# Side-chain replacements in a minibinder for prefoldin subunit alpha

A lone tyrosine stands among the mostly polar and acidic side chains on one helical face of prefoldin subunit alpha. That face and the strands beside it form the site for a 74-residue minibinder. Every structure and binding effect described here is computed, and none is measured.

Target sequence: MDESERELQQLVDALPQYENQVRYWESQLEAISNVRNDVYQAQETIEGMLDSKPGMELLVPVGHSTSLFTKVDDLDRVLVGIGSRVFLETTRTDSLDRLSKRLEGLNEAGRTYSESLEKSKKDYNAVRERAESLSQNRGPN

Starting binder: MRDLSPRTEARLRRVVLQAAQLLPVNATEAEIRARAERRLRHALDIGPHADERAGWDEDDVERFVERVLEEAAS

This is the structural model for those sequences.
């Protein structure tokens, strides 16, 4: 096996690893997007209550496409998770501030992961193009 | 305005459908649509497969949301 043939075989053997790296960052970005969506849901629910009166009717899902009609008794009492399965009772304004900070962190992580994805795609394409070039120069066997 | 892969389309459909949940009992169709459009715009901003969504304008967002909501109602 000459040097060119050895390089081609090494590149072809490595392609799955590069593709897996791309898939990894795609999966991480999908996870970030899901968490961002969840935070927006909480934020919009709490913000939608800003213009509401106590006793506003709200549907609360309890599973299996089933919801309860409920009324919010205190529009300024919110329970927020602060990590390590610890929860804090706080005000609506404080909860919105905490949710905004969470979004800032998710946006920052998402942009960092996007850069890693783009680098992983470049690495994959470089290896693929090199392998194609070596394969074309060799002709069919 | 490219066609979306099935995985990307399924993901964006979930975003739209989730935006229609936990609304006040008297939410109007316009309020539901506006919320879904906001959420779709956020999902287009950060996420995988950005090149599939490149070049989407406001009409693309509105059409996608209308299509998903109409299909869910049928």
């Amino acid at each position: 096996m000459d040097e060119s043939e050895r390089e081609l075989q090494q590149l072809v053997d490595a392609l799955p690893q590069y593709e897996n790296q791309v898939r990894y960052w795609e999966s991480q970005l999908e996870a970030i997007s899901n968490v961002r969506n969840d935070v927006y849901q909480a934020q919009e629910t709490i913000e939608g209550m800003l213009d509401s009166k106590p006793g506003m009717e709200l549907l609360v899902p309890v599973g299996h496409s089933t919801s309860l009609f409920t009324k919010v008794d205190d529009l300024d009492r919110v329970l927020v998770g602060i990590g390590s399965r610890v929860f804090l009772e706080t005000t609506r304004t404080d909860s919105l501030d905490r949710l905004s900070k969470r979004l800032e962190g998710l946006n920052e992580a998402g942009r960092t992961y996007s850069e890693s994805l783009e680098k992983s795609k470049k690495d994959y394409n470089a290896v693929r193009e090199r392998a194609e070039s070596l394969s074309q120069n060799r002709g069919p066997n | 305005m490219r066609d979306l892969s099935p995985r990307t389309e399924a993901r964006l459909r979930r975003v739209v459908l989730q935006a229609a949940q936990l609304l006040p009992v008297n939410a109007t169709e316009a309020e539901i649509r506006a919320r879904a459009e906001r959420r779709l715009r956020h999902a287009l901003d950060i996420g995988p497969h950005a090149d599939e969504r490149a070049g989407w304008d406001e009409d693309d967002v509105e059409r996608f949301v209308e299509r998903v909501l109409e299909e869910a109602a049928s």

Binder helices 1 and 2 lie against the target helix that carries this tyrosine, Y40. The loop between them reaches the target's strands, and a later loop sits near target E26 to S33. Each variant changes the binder and is compared with the incumbent, the best design so far.

## I46Y and P48S

As a result of I46Y and P48S, much predicted affinity is lost. In the starting binder's loop, I46 rests against target R36, N107 and G110, while P48 lies on target E26, L29 and E30. The variant has no reliable pose. Tyrosine may be too bulky and serine may loosen the loop, but their effects cannot be separated.

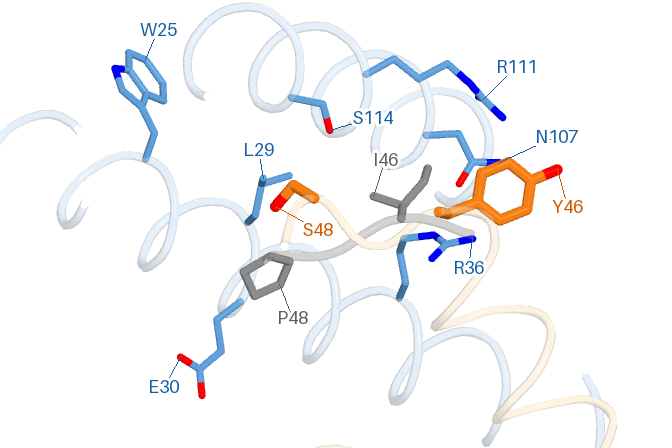
I46Y and P48S overlaid on the earlier pose near target L29, E30, R36 and N107, with old side chains gray, new ones orange and target residues blue. Throughout, dashed lines are the polar contacts of just the one model drawn; only those that persist from model to model count as bonds in the text.

## R7E and L22P

Predicted binding with R7E and L22P worsens, and the variant's placement is uncertain. R7, in helix 1, forms a salt bridge with target E30, and loop residue L22 touches target P61. Glutamate at position 7 would face a like charge, a plausible cost, although the proline could also contribute. The starting design stays.

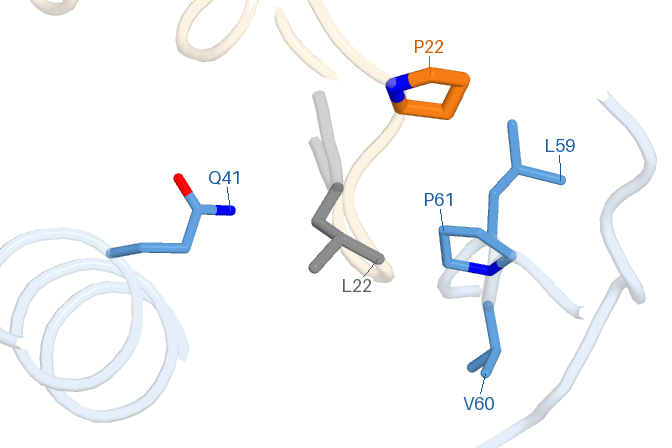
L22P overlaid on the earlier pose, beside target Q41, L59, V60 and P61.

## R39Q

Once R39Q is made, the modelled interaction is greatly strengthened, and this variant becomes the incumbent. In helix 2, arginine hydrogen-bonds to target N37 and Q41, leans on Y40 and pairs with E44. Glutamine concentrates on target N37, bonding through both side chain and backbone, while binder P24 gains contact with target L58.

A neutral amide suits an asparagine partner. Still, a salt bridge and hydrogen bonds from binder Q18 and H42 disappear, so the contacts alone do not explain so large a gain.

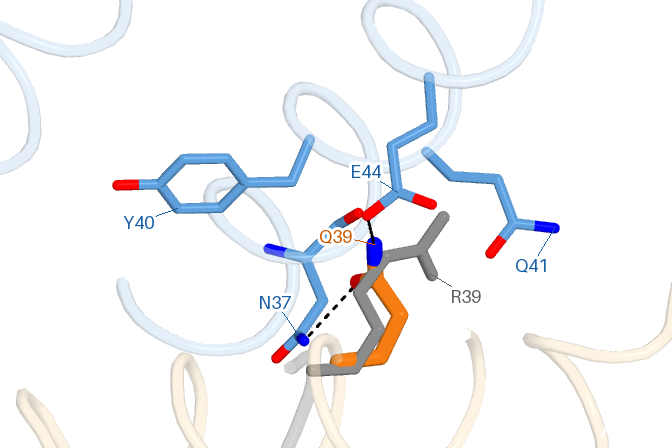
R39Q among target N37, Y40, Q41 and E44.

## Q39Y and A43M

For Q39Y with A43M, the prediction is sharply reduced binding. Tyrosine lies against target Y40, Q41 and E44 but gives up the hydrogen bonds to N37. One turn along helix 2, methionine presses on target S33 and N37, which alanine only grazes. The added bulk may be poor compensation for polar pairing, and Q39 and A43 stay.

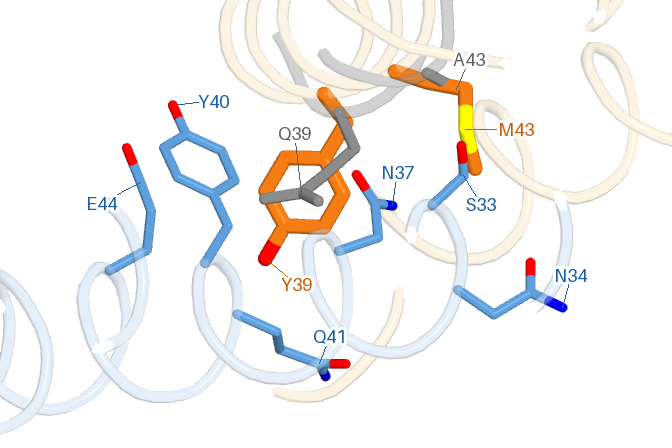
Q39Y and A43M beside target S33, N37, Y40, Q41 and E44.

## H42F and I46D

As a result of H42F and I46D, computed affinity falls steeply, and no dependable pose emerges. The incumbent's H42, in helix 2, rests on target Y40, with its backbone bonded to R36. Aspartate puts a charge where I46 supplies nonpolar packing, which could be costly even near an arginine. Phenylalanine may share the blame, and neither is kept.

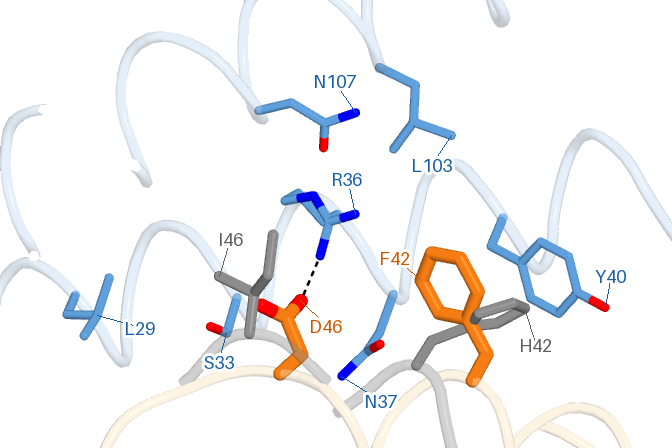
H42F and I46D with target S33, R36, Y40 and N107.

## L23F and R53Y

Binding with L23F and R53Y is predicted to improve, and both enter the incumbent. The contacts offer little explanation. Loop position 23 only brushes target E57 to L59 with either side chain, and loop position 53 has no lasting contact before or after. Elsewhere, binder Q39 settles against target Y40 but loses a bond to N37, and binder R35 loses its salt bridge to E44. An effect on loop shape is possible.

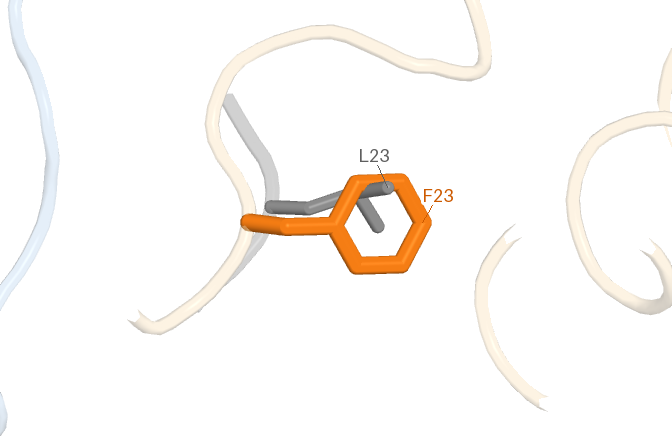
L23F, with no target residue near enough to be drawn.

## R38A and Q39E

Once R38A and Q39E are made, the predicted interaction is severely undermined, leaving no trustworthy pose. In the incumbent, both helix 2 residues engage target E44, R38 by a salt bridge and Q39 by a hydrogen bond. The variant removes a positive charge and adds a negative one beside that glutamate, so repulsion is a reasonable inference. The incumbent stands.

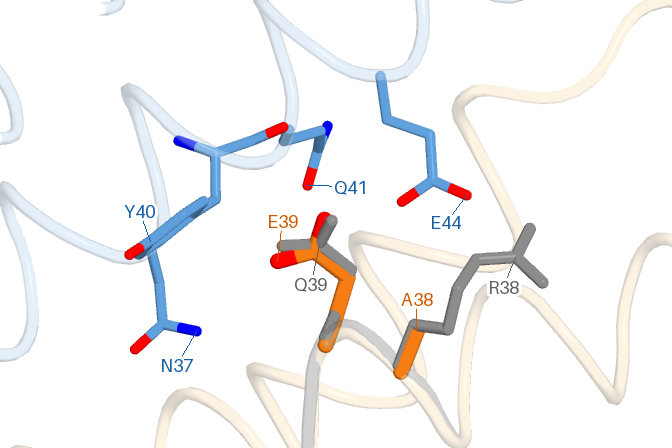
R38A and Q39E overlaid on the earlier pose, near target N37, Y40, Q41 and E44.

## V25I

The prediction for V25I is essentially unchanged binding. Both loop residues form a backbone-to-backbone hydrogen bond with target E57 and pack against E57 and F69. Isoleucine also reaches target L59. This strand patch appears to accept either β-branched side chain, and valine is retained.

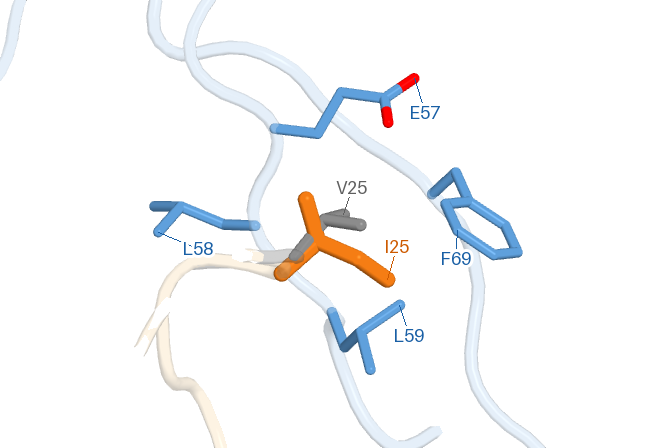
V25I against target E57, L58, L59 and F69.

## R14H and F23Y

As a result of R14H and F23Y, predicted affinity is neither gained nor lost. In the incumbent, R14 of helix 1 only skims target N34, and F23 skims the strand. Neither replacement holds a steady contact. With so little at stake in this pose, a neutral result is understandable, and neither is adopted.

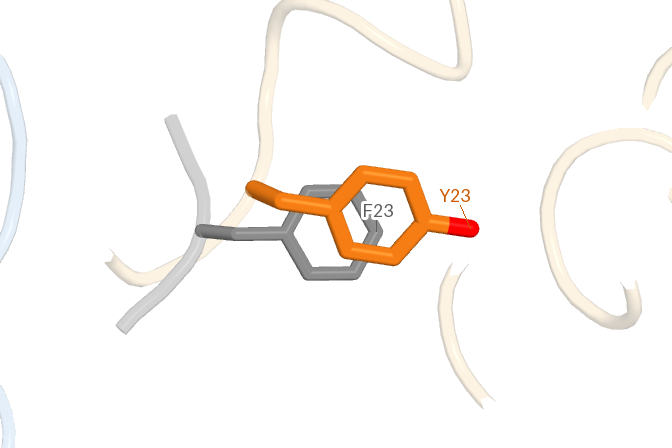
F23Y, with no target residue within drawing range.

## V15A and L22G

Modelled binding with V15A and L22G improves, giving a new incumbent. In helix 1, alanine withdraws from the packing valine makes on target N37. In the loop, glycine lightly touches target T45, L58 and L59, where leucine grazes L59.

The clearer gains are at neighboring positions: binder R14 now packs on target N34 and pairs with D38, and binder Q18 hydrogen-bonds to D38. Some contacts from binder R11 and Q39 are lost. Smaller side chains may let helix 1 settle toward D38, though neither replacement can be credited alone.

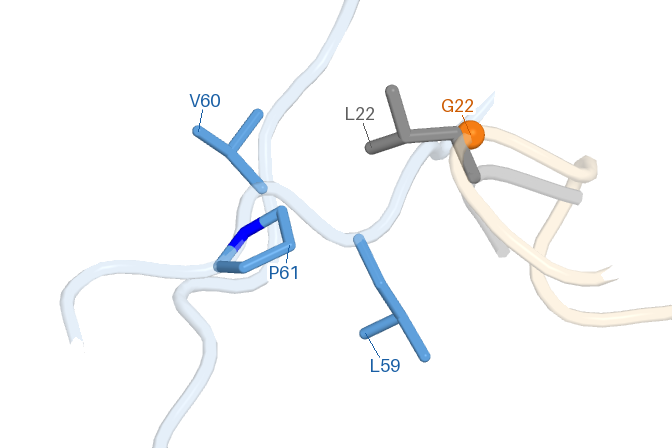
L22G near target L59, V60 and P61.

## G22P and P24Q

Once G22P and P24Q are made, the computed interaction is preserved, and the incumbent stays. Proline 22 packs on target L59, and the backbone of binder F23 bonds to that residue. Glutamine 24 keeps the former proline's contact with target M56 but loses L58, while binder Q21 and R35 also shed contacts. These gains and losses may cancel.

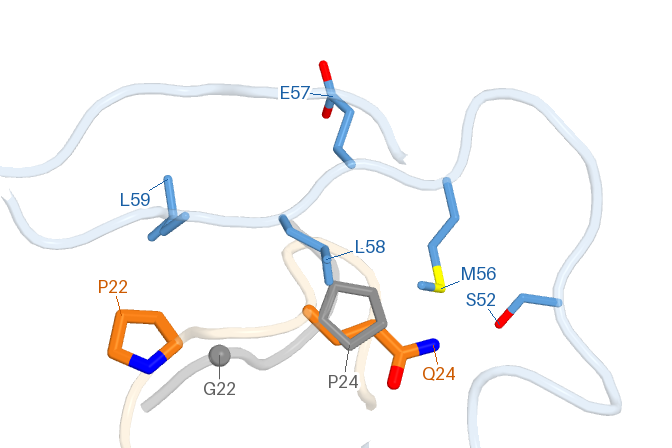
G22P and P24Q along target M56, E57, L58 and L59.

## A19E and V25L

With A19E and V25L, the predicted verdict is reduced binding. Position 19, in helix 1, goes from grazing target Q41 to bonding with it through the backbone. Leucine 25 keeps the backbone bond to target E57 but loses valine's packing on L58. A poorer strand fit or added negative charge near an acidic surface could be responsible, and both are discarded.

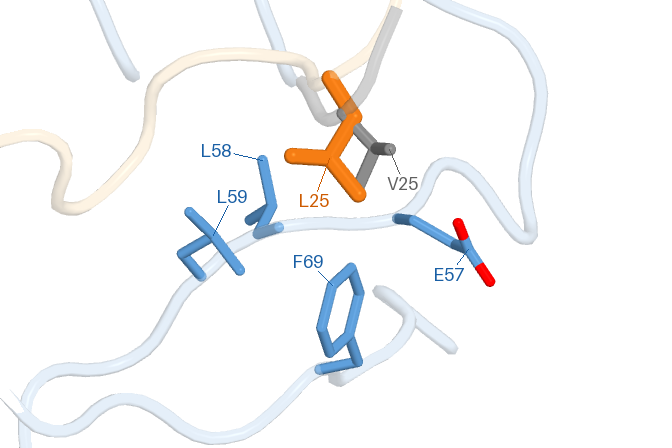
V25L against target E57, L58, L59 and F69.

## R11M and Q39M

As a result of R11M and Q39M, a great deal of predicted affinity is lost. R11, in helix 1, hydrogen-bonds to target S33, whereas methionine finds no steady partner. Methionine 39 packs on target N37, Y40 and Q41 but lacks glutamine's bonds to N37. As with tyrosine at this position, packing seems a weak substitute for hydrogen bonding, although both variants carry a second change. R11 and Q39 stay.

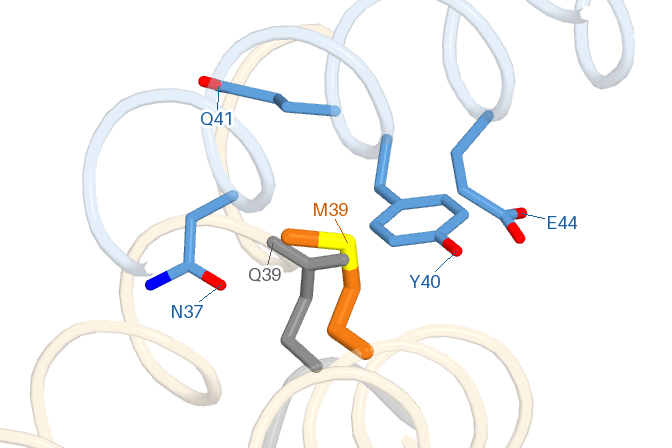
Q39M among target N37, Y40, Q41 and E44.

## R14K and Q39R

Predicted binding with R14K and Q39R holds, so the incumbent remains. Lysine gives up R14's hydrogen bond to target N34 and salt bridge to D38. Arginine 39 bonds to target N37 and Q41 and recovers the salt bridge with E44. The changes may offset each other, or arginine may fit this background better than it fits the starting design.

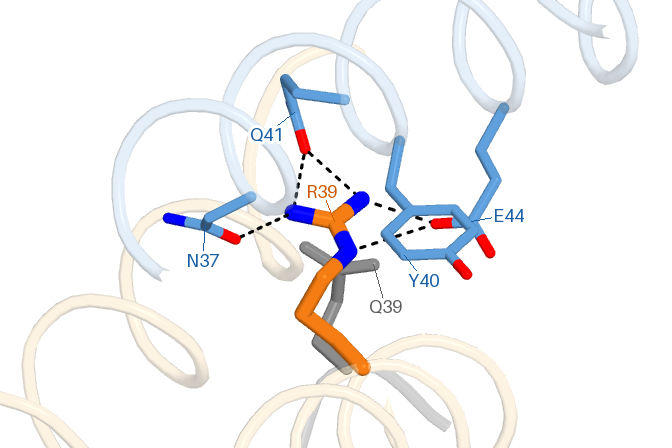
Q39R with target N37, Y40, Q41 and E44.

## G22P

Once G22P is made alone, the modelled interaction stays level, and glycine is kept. Like glycine, proline touches the target only lightly. Binder F23 again gains a backbone bond to target L59, while binder R35 loses packing on E44. Tolerance of proline here suggests that R7E is the costlier half of the R7E and L22P pair, although the backgrounds differ.

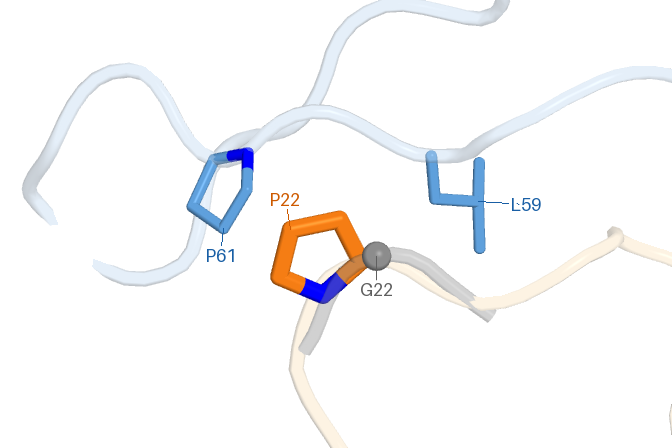
G22P beside target L59 and P61.

## A15M and Q18R

For A15M with Q18R, the prediction is weaker binding, and neither is retained. Methionine packs on target N34 and N37, where alanine hardly makes contact. Arginine 18 forms a salt bridge with target D38 but loses glutamine's packing on D38 and Q41, and binder R14 loses its own bridge to D38. The bridge thus merely changes hands, and bulk at position 15 may disturb the seating of helix 1.

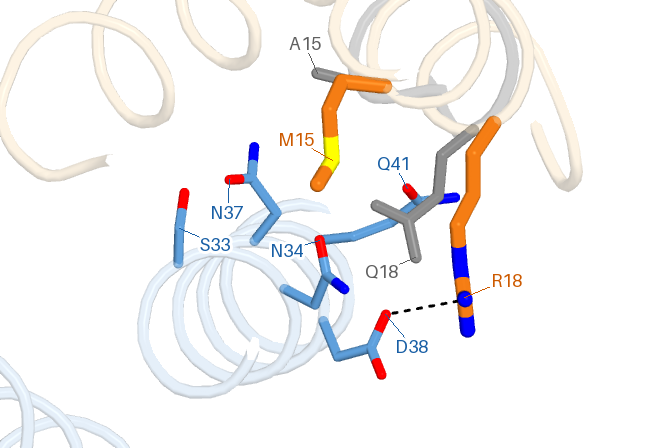
A15M and Q18R facing target S33, N34, N37, D38 and Q41.

## What this target wants from a binder

The best design carries V15A, L22G, L23F, R39Q and R53Y. It is predicted to bind far better than the start, with a confidently modelled interface.

Final binder: MRDLSPRTEARLRRAVLQAAQGFPVNATEAEIRARAERQLRHALDIGPHADEYAGWDEDDVERFVERVLEEAAS

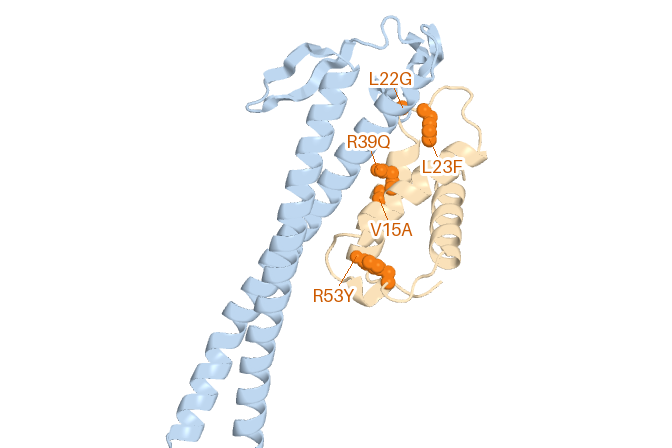
The final complex, with the target pale blue, the binder pale orange and side chains that differ from the start as orange spheres.

Along the target helix, the predictions favor positive charges and hydrogen-bond donors. Binder R7 meets target E30, R11 meets S33, R14 and Q18 meet D38, and R35 and R38 meet E44. At binder position 39 they favor a side chain that can donate a hydrogen bond to target N37, with glutamine the best supported and arginine tolerated alongside R14K.

They also favor keeping the packing of binder H42 on target Y40, of I46 and P48 near target R36 and L29, and of valine or isoleucine at binder position 25 on the strands. Alanine at 15 and glycine or proline at 22 suit the models, as does the F23 and Y53 pair, for reasons that remain unclear.

The predictions disfavor acidic replacements facing target E30 or E44, large hydrophobic side chains at binder position 39, added bulk at 15 or 43, and tyrosine or aspartate at 46. These warnings come from paired replacements, so each is an inference about the individual position.